# Side-chain substitutions in a minibinder for leucine-responsive regulatory protein

Our target was the leucine-responsive regulatory protein from Bacteroidota.

Target sequence: MATENYIPDEKDLSILRLLQKDAKMSVRDISARINLSPTPTHERIKRMEKQGIIKEYTAVVDRKKVDKGMMVICMIALNVHNKKTAGKFIEEVGRLKEVVEFYNISGDFDFMLKILAPNMDEFHEFFVNKLSEIEGIGQTKSIFVMNSIKESAQIV

Starting binder: SHGFEEFRKYSREQLRFLKFLALLMVSFIRKGLSSKAFELSFEFNEEQKRLLEALKAFIAANGYDPNFGPEEDNSGLMEFNKEFADWVSEVEAE

Predicted structure:
Amino acid sequence: MATENYIPDEKDLSILRLLQKDAKMSVRDISARINLSPTPTHERIKRMEKQGIIKEYTAVVDRKKVDKGMMVICMIALNVHNKKTAGKFIEEVGRLKEVVEFYNISGDFDFMLKILAPNMDEFHEFFVNKLSEIEGIGQTKSIFVMNSIKESAQIV
Amino acid sequence: SHGFEEFRKYSREQLRFLKFLALLMVSFIRKGLSSKAFELSFEFNEEQKRLLEALKAFIAANGYDPNFGPEEDNSGLMEFNKEFADWVSEVEAE
């Protein structure tokens, strides 16, 4: 359900900051830190969930420890710009599990993908046998991420 | 065999990248793509460019043309690059 008119106040933002650092933090511990009793703290959390401010809870996984250590940013320009071709391209790329982020971008390229793979051999197989087989690709530019300096889920 | 042992001076990470480059060239050749298409598809940093140039020089020193094109017989280059990739894999297994 979409939420349009709710704006988090300072107490709500404090709750969000705590949950972003530790989503398993109890309502009791949160309430103590923001100087509210547990009942109004719980009500604020449930309101933010219902309103879509908290859209989901998830685990942040260390990709290197699950054999997904290689990250490649790939920009793609389509050779034909029409709605049917772009729609089919978006659908096909969206199904690729190796693609963990996928954006329509401005500038000289149309799309940007973030690709995860275990290593260079697996990236090569993905690039040649999956990505490059998608029709409509005119130009690609792949950039290897040598080191991830900061990757953060914290936005408040 | 082809002087591959001179590449032991490179780190494990550098060898993995050299192997990737060699196999990627094979894949582009199989798809009928040129060395220019290969170079336009990737943006390498300075160290990666240096490794690419070292590989190309090594290919040339062994009598193959690293600047492959779609209308050429690139079978020798493909075999050479596959042998190099296999050698890197053997070194990694040590």

Every structure and every effect on binding described here was computed by a prediction model, not measured at the bench.

## 1. R16S

We began with R16S, in the binder's second helix, and predicted affinity increased. Arginine and serine both only grazed the target's Met120, but binder Leu23 now settled against target His124, so the benefit may have been indirect. This variant became our baseline, the design on which we built next.

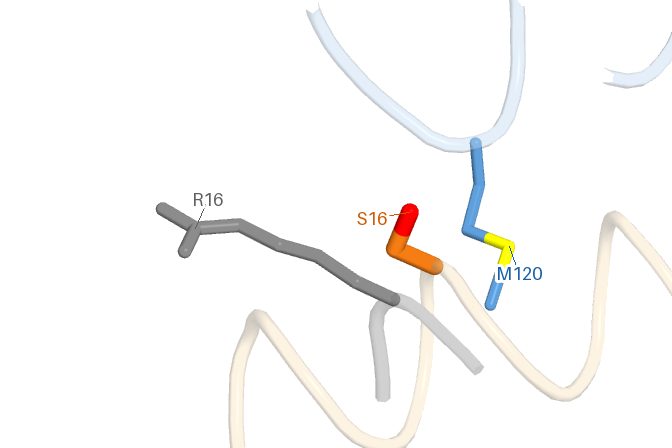
R16S beside target Met120, with the old side chain in gray, the new one in orange and the target in blue. In every panel, a dashed line is a polar contact in that particular model; the text follows the consensus of the predictions, so the two can differ.

## 2. F17M/K19I

With F17M/K19I, in the same helix, the modelled interface deteriorated sharply. Phe17 had rested on the target's Met120, and Lys19 had formed a salt bridge with its Asp121. The variant could not be placed reliably, and either loss might have been responsible. We kept the baseline.

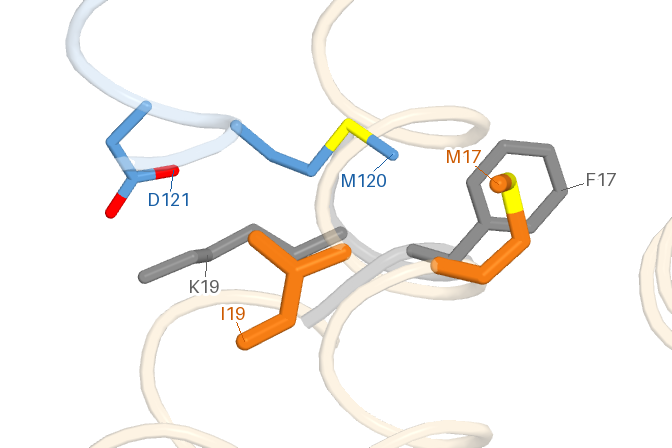
F17M/K19I with target Met120 and Asp121.

## 3. L40Q/F42T

L40Q/F42T underperformed badly in silico. Leu40, in helix 3, had merely brushed the target, whereas the loop residue Phe42 had lain against its Phe127, Ser142 and Phe144. No trustworthy arrangement emerged for the variant. Losing the aromatic ring seemed the likelier cause, though the two substitutions were not separated.

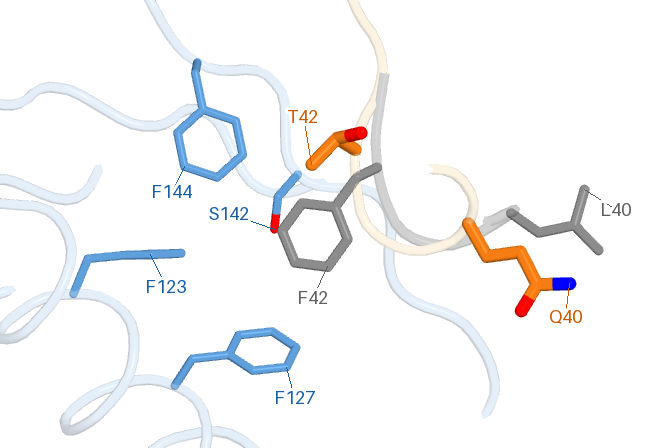
L40Q/F42T with target Phe123, Phe127, Ser142 and Phe144.

## 4. L23S/S27H

Back in helix 2, L23S/S27H increased predicted affinity greatly. Ser23 touched the target's His124, as leucine had. His27 kept serine's contact with target Val128 but gave up its hydrogen bond to His124, and binder Phe42 lost contact with target Phe127. Those changes hardly explained the gain, although histidine may have filled the space better. We carried both substitutions forward.

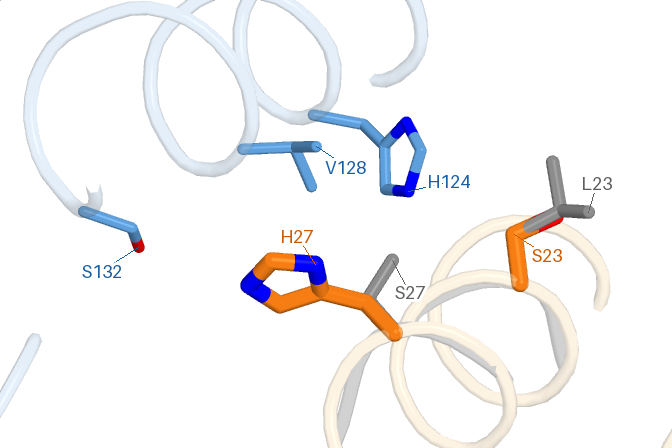
L23S/S27H with target His124, Val128 and Ser132.

## 5. E43F

Next came E43F, and predicted affinity decreased steeply. This loop position kept its backbone hydrogen bond to the target's Ser142 but lost its salt bridge to Lys141 on the same strand. A phenyl ring offered that lysine no countercharge, which probably accounted for the drop. Glu43 stayed.

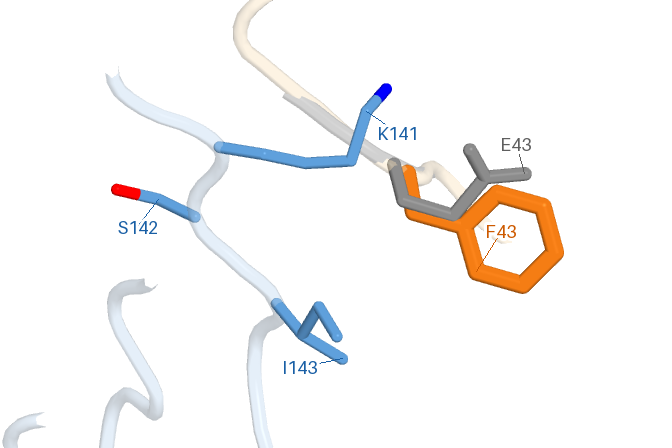
E43F with target Lys141, Ser142 and Ile143.

## 6. S16E/F20R

The pair S16E/F20R made the modelled interface deteriorate severely. Ser16 had been peripheral, but Phe20, also in helix 2, had nestled among the target's Met120, Phe123, His124 and Phe144. The model found no convincing way to dock the variant. A charge in that largely nonpolar pocket was a plausible cause, although Glu16 may have contributed.

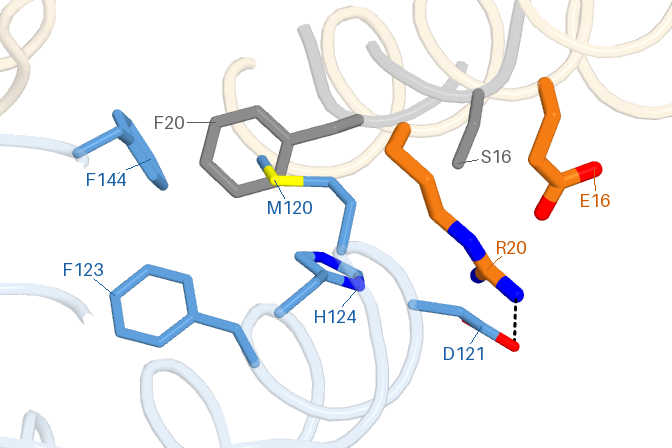
S16E/F20R with target Met120, Asp121, Phe123, His124 and Phe144.

## 7. K31L

K31L underperformed the baseline in silico by a wide margin. From helix 2, Lys31 had made a salt bridge with the target's Glu133, while leucine found no stable partner. Losing the charge pair may have hurt, as may leaving a greasy side chain with nothing on the target to cover it. We retained lysine.

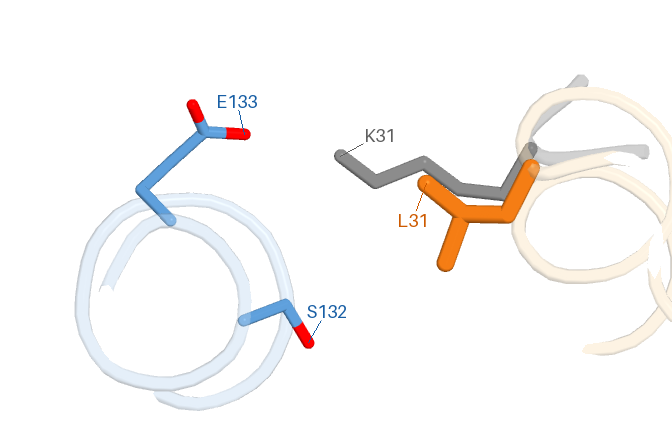
K31L with target Ser132 and Glu133.

## 8. F20W/Q48W

For F20W/Q48W, the decrease in predicted affinity was large. Trp20 kept phenylalanine's partners, and Trp48, in helix 4, leaned on the target's Met120, Phe144 and Met146, where glutamine had only skimmed the latter two. Binder Phe42 regained target Phe127, while binder Ser23 lost target His124. Two bulky rings may have crowded the site, so we had added contact without benefit.

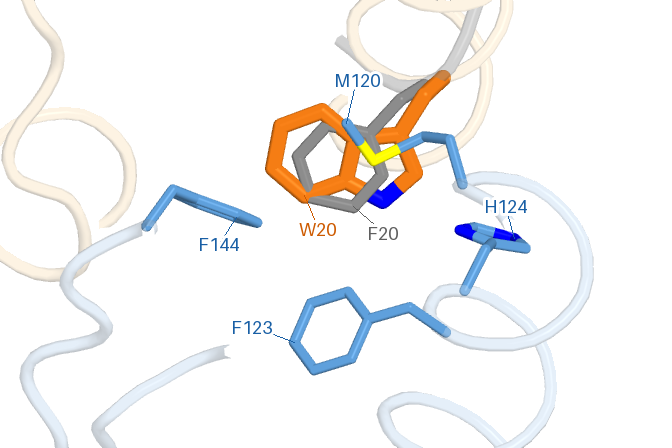
F20W with target Met120, Phe123, His124 and Phe144.

## 9. L24M/L40E

At this step we had L24M/L40E, and the modelled interface improved. In helix 2, Met24 kept leucine's contacts with the target's His124 and Phe127 and also reached Val128, perhaps through its greater flexibility. Glu40 preserved a backbone hydrogen bond to target Lys141 and put an opposite charge nearby. Either could have helped. Notably, binder Lys31 lost its bridge to target Glu133, so that pairing appeared dispensable here. This became the baseline.

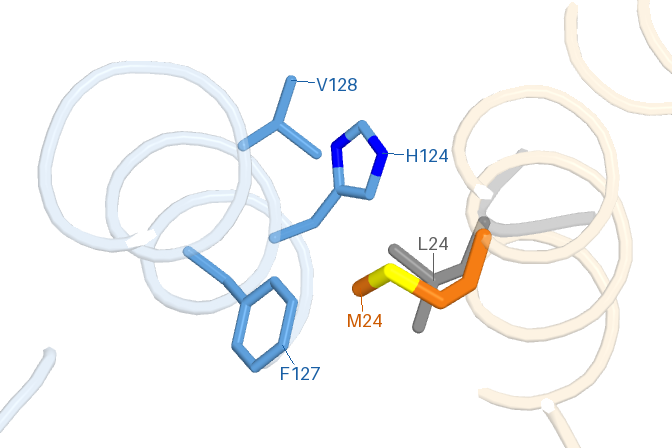
L24M with target His124, Phe127 and Val128.

## 10. F42Y

F42Y added a single hydroxyl, and predicted affinity decreased. Tyrosine met the target's Ser142 and Phe144 just as phenylalanine had. Elsewhere the Lys31 bridge returned, but binder His27 lost a hydrogen bond that it made to target Ser132 in the baseline. The hydroxyl may have nudged the binder's position. We kept Phe42.

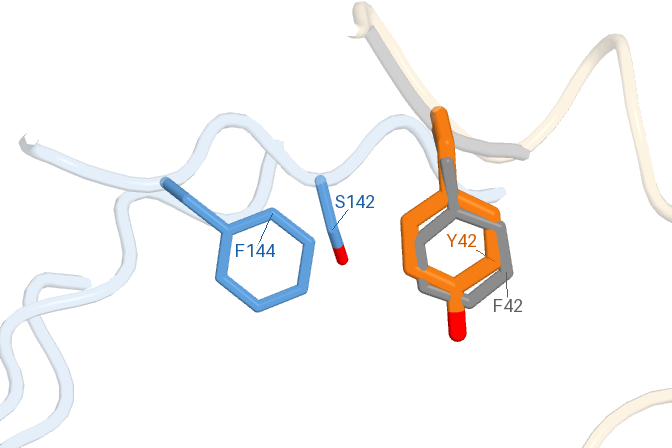
F42Y with target Ser142 and Phe144.

## 11. H27W/F42T

In silico, H27W/F42T underperformed heavily. His27 had sat against the target's Phe127 and Val128 while bonding to Ser132, and Phe42 had covered the target's strand. The variant's placement was too uncertain to read contacts from. Both variants containing Thr42 ended this way, casting suspicion on it without clearing Trp27.

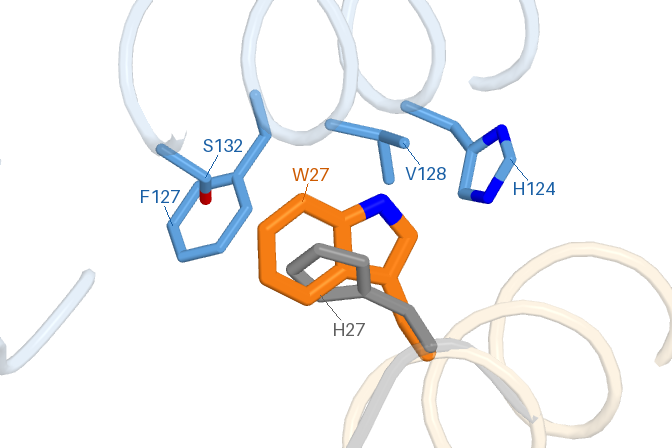
H27W, with the variant superimposed on the earlier design's pose, beside target His124, Phe127, Val128 and Ser132.

## 12. F20W

Taken alone, F20W decreased predicted affinity sharply. Tryptophan still touched the target's Met120, His124 and Phe144, but no longer Phe123, and binder Ser23 came away from His124. Recovering the Lys31 bridge and binder Phe42's contact with target Phe127 did not compensate. The pocket seemed too tight for tryptophan, which could also have explained step 8.

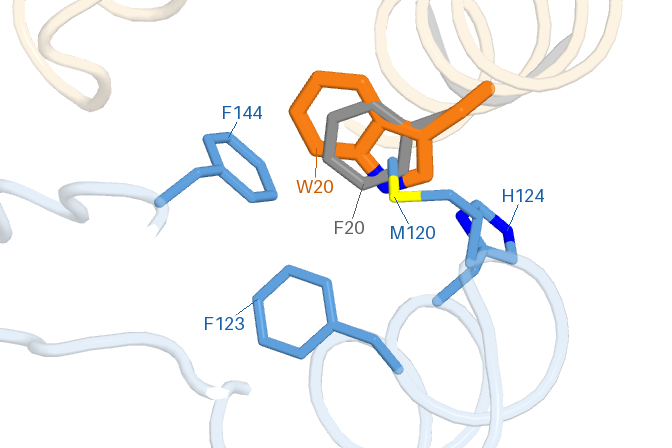
F20W among target Met120, Phe123, His124 and Phe144.

## 13. H27F/S41D

After H27F/S41D, the modelled interface deteriorated. Phe27 lay against the target's Val128 and Ser132, but lacked histidine's hydrogen bond and its contact with Phe127. Asp41, in helix 3, kept the backbone pairing with target Ser142 and added a hydrogen bond to Thr140. Possibly the losses at 27 outweighed that addition, but aspartate could have carried its own cost.

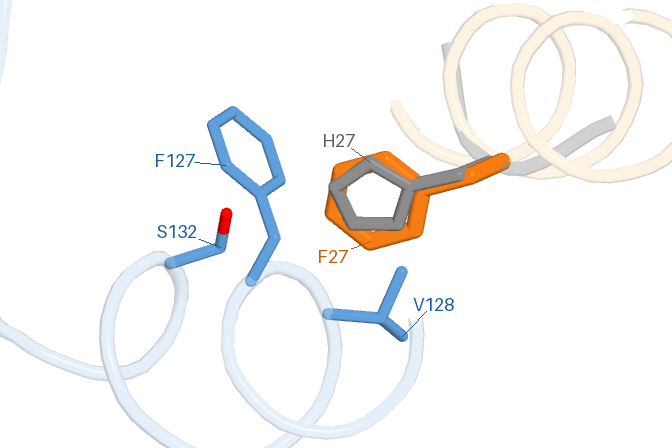
H27F with target Phe127, Val128 and Ser132.

## 14. K19A/F20I

K19A/F20I brought a large decrease in predicted affinity, and the model gave no dependable complex. Alanine could not replace Lys19's salt bridge to target Asp121, and branched isoleucine was presumably a poor stand-in for the flat ring of Phe20. We could not apportion the damage.

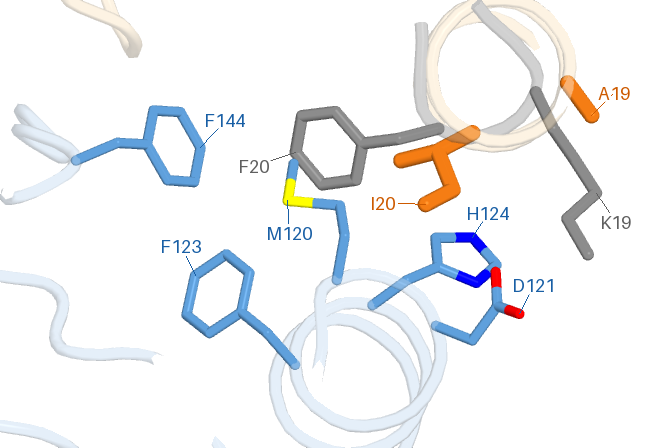
K19A/F20I with target Met120, Asp121, Phe123, His124 and Phe144.

## 15. M24L/H27Y

The M24L/H27Y variant greatly underperformed in silico. Returning to leucine withdrew position 24 from the target's Val128. Tyr27 touched Val128 and Ser132 but lost histidine's contact with target Phe127 and, despite its hydroxyl, the hydrogen bond to Ser132. Both substitutions may have loosened the fit on this helical face, and neither was kept.

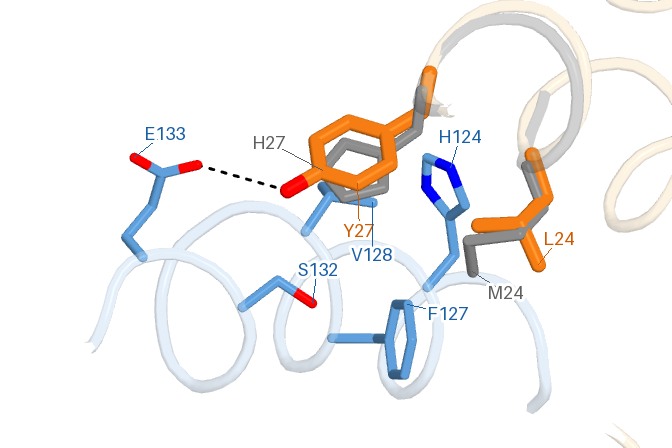
M24L/H27Y with target His124, Phe127, Val128, Ser132 and Glu133.

## What the predictions favored

The best design overall came from step 9. It carried R16S/L23S/L24M/S27H/L40E and far outperformed the start in silico, with a confidently modelled interface.

Final binder: SHGFEEFRKYSREQLSFLKFLASMMVHFIRKGLSSKAFEESFEFNEEQKRLLEALKAFIAANGYDPNFGPEEDNSGLMEFNKEFADWVSEVEAE

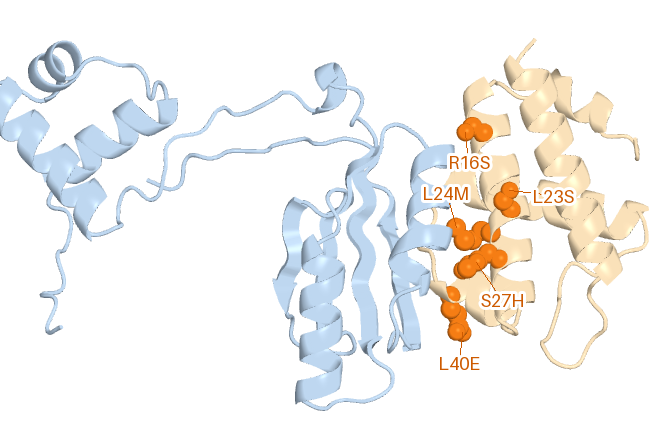
The whole final complex, with the target in pale blue, the binder in pale orange and side chains that differ from the start as orange spheres.

So what did this target want? On its helical face, the predictions favored a binder with Phe20 in the pocket formed by Met120, Phe123, His124 and the strand residue Phe144. Beside it, binder Phe17 covered Met120 and Lys19 paired with target Asp121. Farther along, they favored flexible, nonpolar Met24 and compact, hydrogen-bonding His27 over target Phe127 and Val128, although the evidence at 17, 19, 24 and 27 came only from paired substitutions. Small serines were accommodated at 16 and 23.

Along the target's strand, the preferred binder made backbone hydrogen bonds from positions 40, 41 and 43, set Phe42 and Phe44 against target Phe144, and offered acidic Glu43 to target Lys141.

The clearest things to avoid, by these predictions, were tryptophan at 20, tyrosine at 42, and hydrophobic replacements for Lys31 or Glu43. Paired substitutions also argued, less directly, against arginine or isoleucine at 20, threonine at 42, and rings larger than histidine at 27.